Designing a minibinder against a Flavobacterium DUF1540 protein

A surface that mixes hydrocarbon with charged and polar groups poses a chemical problem: a binder must cover the greasy parts without leaving the polar ones stripped of water and unpaired. The site considered here, on a DUF1540 domain-containing protein from Flavobacterium, is such a surface, with isoleucines and tyrosines lying among lysines, asparagines and an aspartate.

The target sequence is: MKKCPNNDSKNSNEVIGYYNKDGILIYLDSSSKSNLSRNNARLSATCETKECTNWTGKECSIPSKILNNIKNTIIYNSENCIIRDKCRWYYQEGIKICKVCPVIK

The starting minibinder, 87 residues long, is: GKFSALSKKEEKKFEKEAKKMAKKVVEDNKGDEEKATEQSNRLMSRFFYRNAKDYDLDTQIRIVIIFIKAWNKFYPKEIKKYRKKHQ

The binder meets the target through its second and third helices. All structures and outcomes described here are computed predictions, and no binding has been measured. Each candidate carries one edit to the binder and is compared with the parent sequence, meaning the best design up to that point.

The first candidate, Lys69Gln in helix 3, is predicted to be a stronger binder than the parent sequence. The original lysine has no settled contact with the target, whereas the glutamine forms a hydrogen bond to the backbone of target Asn69. A neutral amide can both donate and accept hydrogen bonds, and it plausibly suits this spot better than a long, charged side chain. The edit is carried forward.

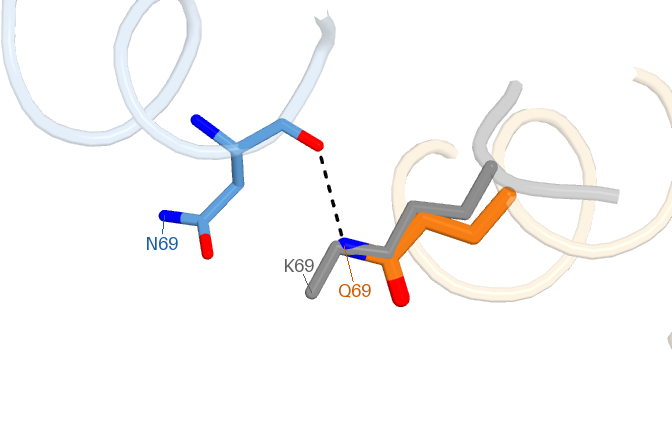
Lys69Gln is shown beside target Asn69, with the old side chain in gray, the new one in orange and the target in blue. Only one of the repeated predictions is pictured each time, with dashes for its possible hydrogen bonds; the description keeps to bonds found in a majority of the models.

Following Ile61Tyr, also in helix 3, predicted affinity decreases sharply. The isoleucine nestles among target Ile62, Lys65, Ile66 and Ile104, while the tyrosine cannot be placed with any certainty. A space lined by aliphatic groups may be too small for a phenol ring, although no reliable structure is available to confirm this. Ile61 stays.

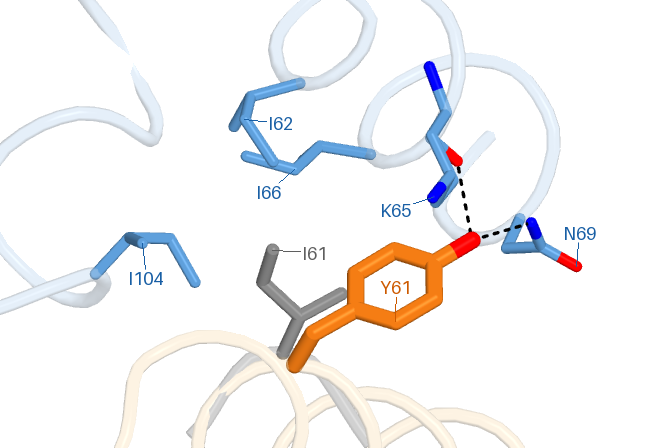
Ile61Tyr is shown with target Ile62, Lys65, Ile66, Asn69 and Ile104.

Relative to the parent sequence, Leu57Trp makes the modelled interaction much weaker. One turn earlier in helix 3, the leucine rests against target Asn6 and Ile62. No dependable arrangement emerges for the tryptophan, so the idea that its large, rigid indole crowds the site remains an inference. The edit is dropped.

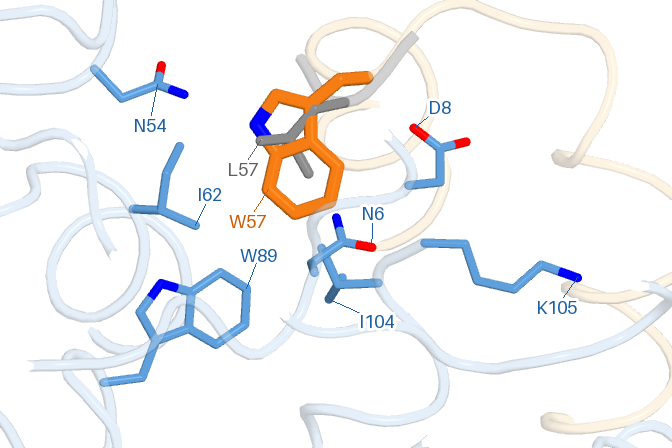
Leu57Trp is shown among target residues including Asn6, Ile62, Trp89 and Ile104.

The next candidate carries Ser45Ile in helix 2, which is predicted to enhance binding. Serine only grazes the target, but isoleucine fits against target Gly23, Ile24, Ile74 and Tyr76, bridging a strand and a loop. Binder Phe48 also gains contact with target Ile74, although binder Arg46 loses its backbone hydrogen bond to target Asp22. Covering this largely nonpolar patch probably outweighs such losses, and Ile45 joins Gln69 in the parent sequence.

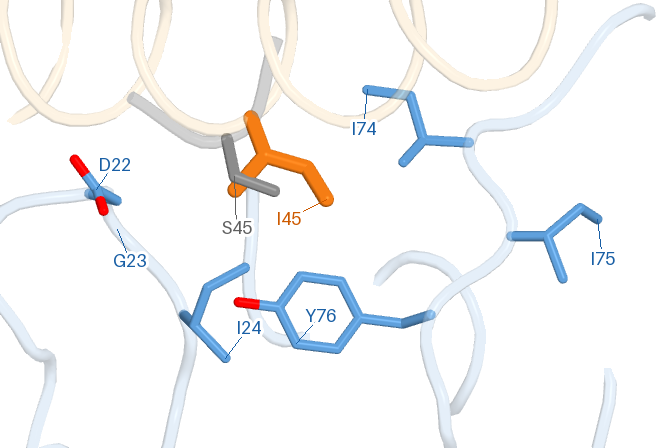
Ser45Ile is shown with target Asp22, Gly23, Ile24, Ile74, Ile75 and Tyr76.

With Leu57Asp in helix 3, the complex is expected to form about as readily as before. The aspartate gives up the leucine's contacts with target Asn6 and Ile62 and lies against target Ile104 instead. Elsewhere, binder Arg46 regains its backbone hydrogen bond, while binder Gln60 and Val64 lose some packing. These changes may roughly cancel, and Leu57 is retained.

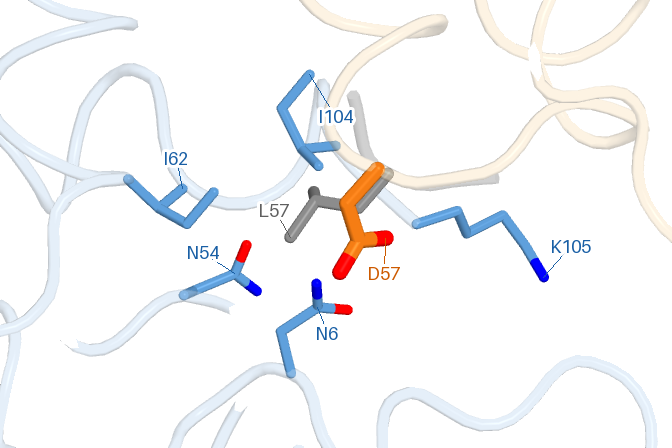
Leu57Asp is shown with target Asn6, Asn54, Ile62, Ile104 and Lys105.

At the same position, Leu57Gln hinders binding in the prediction. Glutamine merely brushes target Asn6, Asn54, Ile62 and Lys105, and binder Ile45 loses contact with target Ile74. Polarity alone cannot be the cause, since aspartate is tolerated. More likely, glutamine surrenders the leucine's packing without finding a substitute. The parent sequence is unchanged.

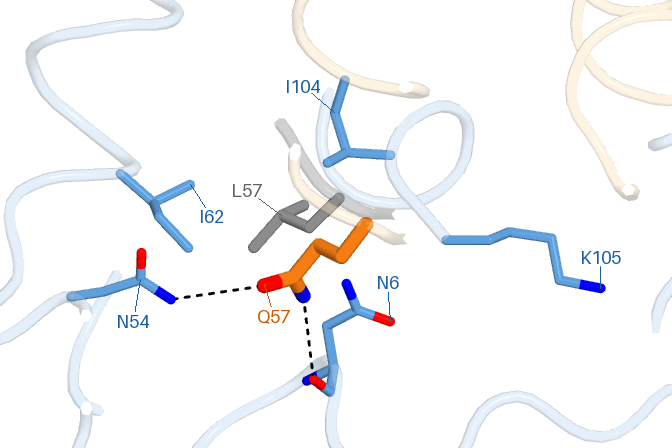
Leu57Gln is shown with target Asn6, Asn54, Ile62, Ile104 and Lys105.

The Tyr49Ile variant, altered in helix 2, is computed to be a far weaker binder than the parent sequence. Both side chains touch target Tyr19 and Gly23, but only tyrosine forms a hydrogen bond to target Asn40. Binder Ile45 and Phe48 also lose their hold on target Ile74. The ring's reach and its hydroxyl may help to seat this helix in a way that a short, branched side chain cannot. Tyr49 is kept.

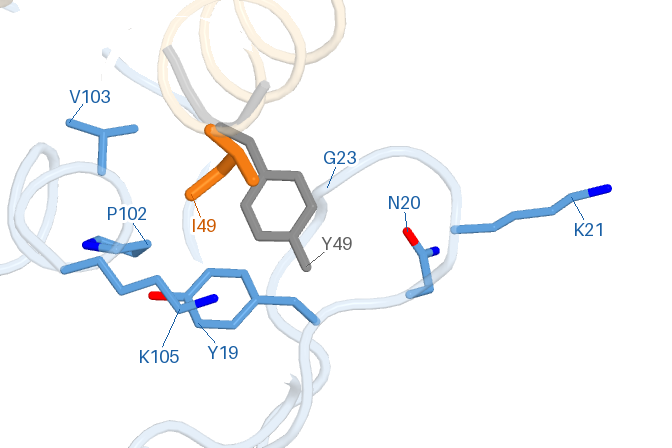
Tyr49Ile is shown among target residues including Tyr19, Gly23, Val103 and Lys105.

After Phe48Leu in helix 2, predicted affinity increases. The phenylalanine lies against target Ile74 and Val103, which the smaller leucine scarcely reaches, so the local contacts do not explain the gain. Elsewhere, binder Arg46 and Arg50 gain hydrogen bonds to the backbone of target Asp22 and Lys21, respectively, while losses include the salt bridge from binder Asp58 to target Lys65. Removing the ring may let the helix settle closer to the loop bearing target Asp22. Leu48 enters the parent sequence.

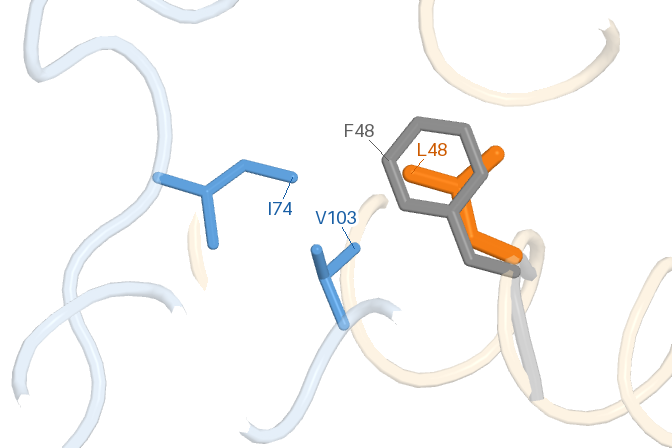
Phe48Leu is shown with target Ile74 and Val103.

Against this new parent sequence, Gln60Ile in helix 3 makes the predicted interaction weaker. Glutamine lies along target Lys105 and forms a hydrogen bond to its backbone. The isoleucine side chain cannot make that bond and only skims target Val103, Ile104 and Lys105. Binder Asn41 also loses its hydrogen bond, and binder Met44 its packing. The position appears to need a polar group with some reach, and Gln60 remains.

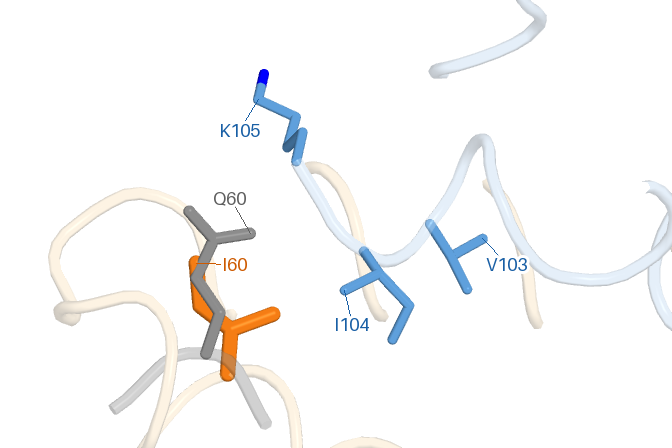
Gln60Ile is shown with target Val103, Ile104 and Lys105.

Another candidate carries Ile61Ala in helix 3, and the prediction is reduced binding. Isoleucine fills the space between target Ile62, Lys65 and Ile104, whereas alanine's methyl group hardly meets the latter two. Recovery of the salt bridge from binder Asp58 to target Lys65 does not make up the difference. Together with the tyrosine result, this suggests a pocket suited to a medium-sized aliphatic residue. Ile61 is again retained.

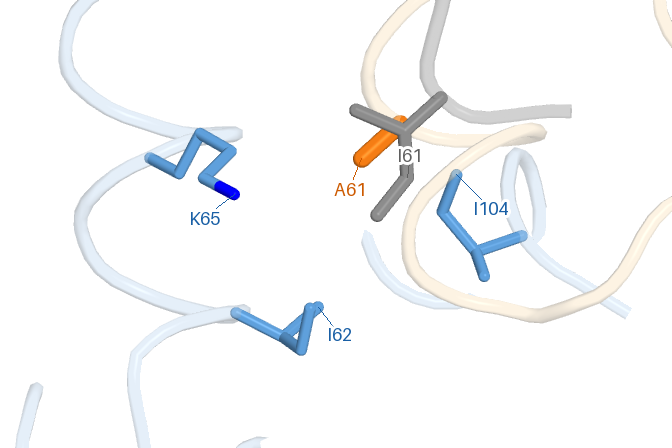
Ile61Ala is shown with target Ile62, Lys65 and Ile104.

If the binder takes Arg46Lys in helix 2, its complex is predicted to form about as readily. Lysine preserves both the packing and the salt bridge with target Asp22, although the backbone hydrogen bond to that residue disappears, as does the salt bridge from binder Arg50. Either positive side chain seems able to serve this acidic loop residue. With no clear gain, Arg46 stays.

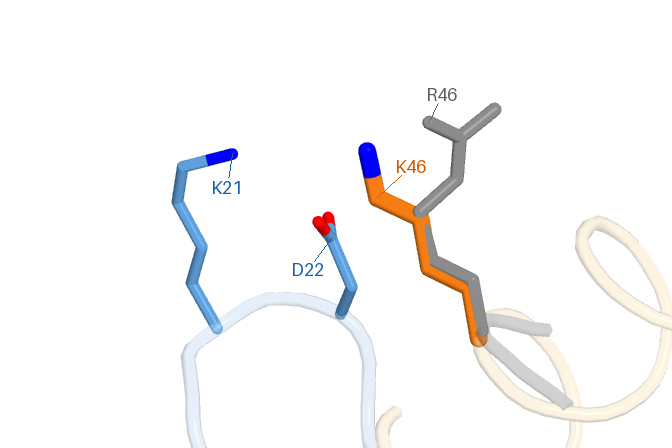
Arg46Lys is shown with target Lys21 and Asp22.

The neighboring edit Ile45Leu greatly hinders modelled binding. Leucine keeps the contacts with target Ile74 and Tyr76 but loses those with target Gly23 and Ile24, and the hydrogen bond from binder Asn41 to target Ile75 is also lost. Because the two side chains are isomers, shape is the likely cause: isoleucine branches next to the backbone and engages both sides of the patch, which neither leucine nor serine manages. The edit is discarded.

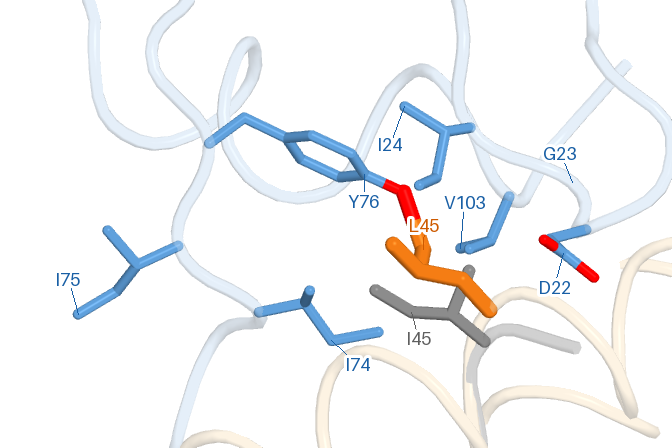
Ile45Leu is shown among target residues including Gly23, Ile24, Ile74 and Tyr76.

The Ile65Asn variant, altered in helix 3, is about equal to the parent sequence in predicted binding. Old and new side chains both lean against target Asn69. That partner is itself polar, so a hydrocarbon side chain may offer little advantage over an amide of similar size. The parent sequence keeps Ile65.

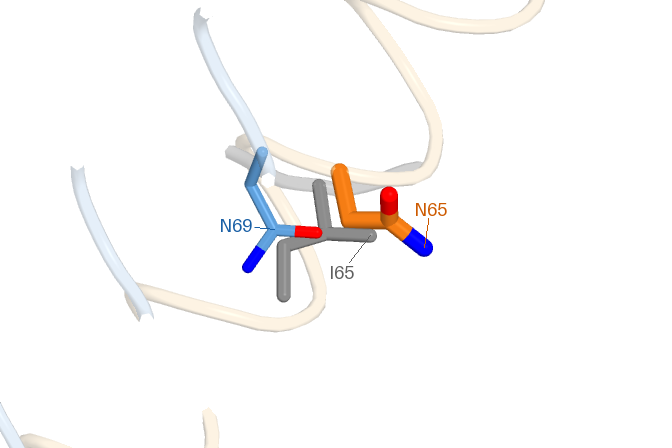
Ile65Asn is shown with target Asn69.

Following Lys53Gln, in the loop between helices 2 and 3, computed affinity is essentially maintained. Both residues make only glancing contact with target Lys105. Removing a positive charge near another might relieve repulsion, but this position seems too peripheral for that to matter. The edit is not adopted.

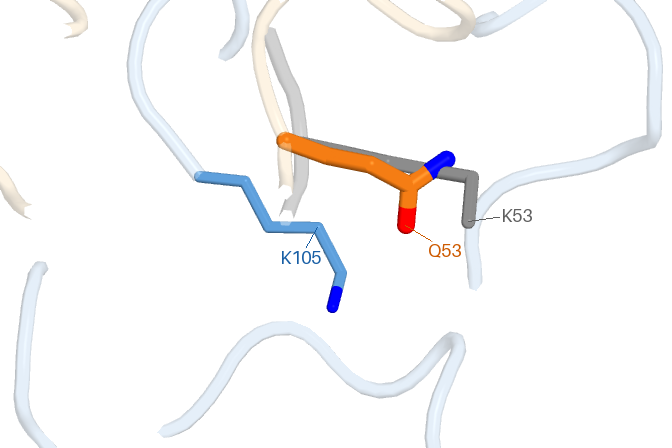
Lys53Gln is shown with target Lys105.

Back in helix 3, Ile65Ser makes the predicted interaction neither clearly stronger nor weaker. Serine maintains the contact with target Asn69 and adds a hydrogen bond to it, while binder Gln60 gains contact with target Ile104. A new hydrogen bond often just replaces one made with water, which could explain the lack of benefit. Ile65 remains.

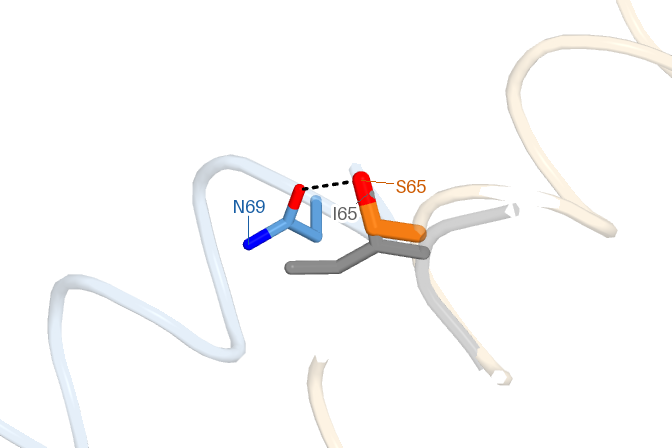
Ile65Ser is shown with target Asn69.

The candidate with Asn41Met in helix 2 is predicted to bind less well. Asparagine forms a hydrogen bond to the backbone of target Ile75, whereas methionine simply rests against that residue. Binder Met44 and Ile45 also lose contacts with the same target loop, despite some gains elsewhere. The amide probably helps to align the loop in a way that nondirectional packing does not, and Asn41 is kept.

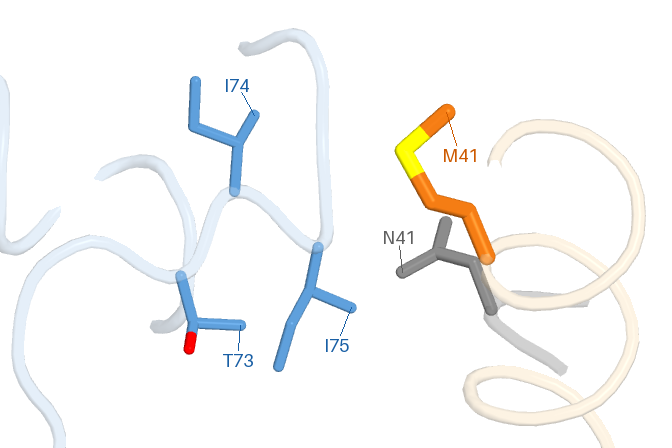
Asn41Met is shown with target Thr73, Ile74 and Ile75.

The best design overall combines Lys69Gln, Ser45Ile and Phe48Leu. It is predicted to bind far better than the starting design, and its interface is modelled with confidence.

Its sequence is: GKFSALSKKEEKKFEKEAKKMAKKVVEDNKGDEEKATEQSNRLMIRFLYRNAKDYDLDTQIRIVIIFIQAWNKFYPKEIKKYRKKHQ

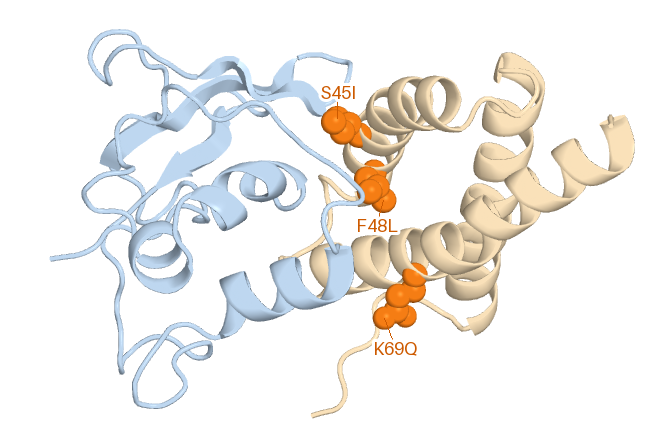
The whole final complex is shown with the target in pale blue, the binder in pale orange and the side chains that differ from the start as orange spheres.

For this target, the predictions favor closely fitted nonpolar side chains surrounded by polar groups that reach the target backbone. Binder position 45 does best with isoleucine, spanning target Gly23, Ile24, Ile74 and Tyr76, and so does position 61, between target Ile62, Lys65 and Ile104. Tyrosine is preferred to isoleucine at binder position 49, and leucine to phenylalanine at 48. Binder Asn41 and Gln60 supply amides for the backbone of target Ile75 and Lys105, while either arginine or lysine at binder position 46 pairs with target Asp22. Glutamine is favored over lysine at binder position 69, although its hydrogen bond does not persist in the final model.

Binder positions 53 and 65 tolerate the polar replacements tried, and position 57 accepts aspartate in place of leucine. The predictions argue against tryptophan or glutamine at 57, a much larger or smaller residue at 61, and hydrophobic replacements for the amides at 41 and 60. They also warn against treating leucine and isoleucine as interchangeable at 45, where shape appears to matter as much as hydrophobicity.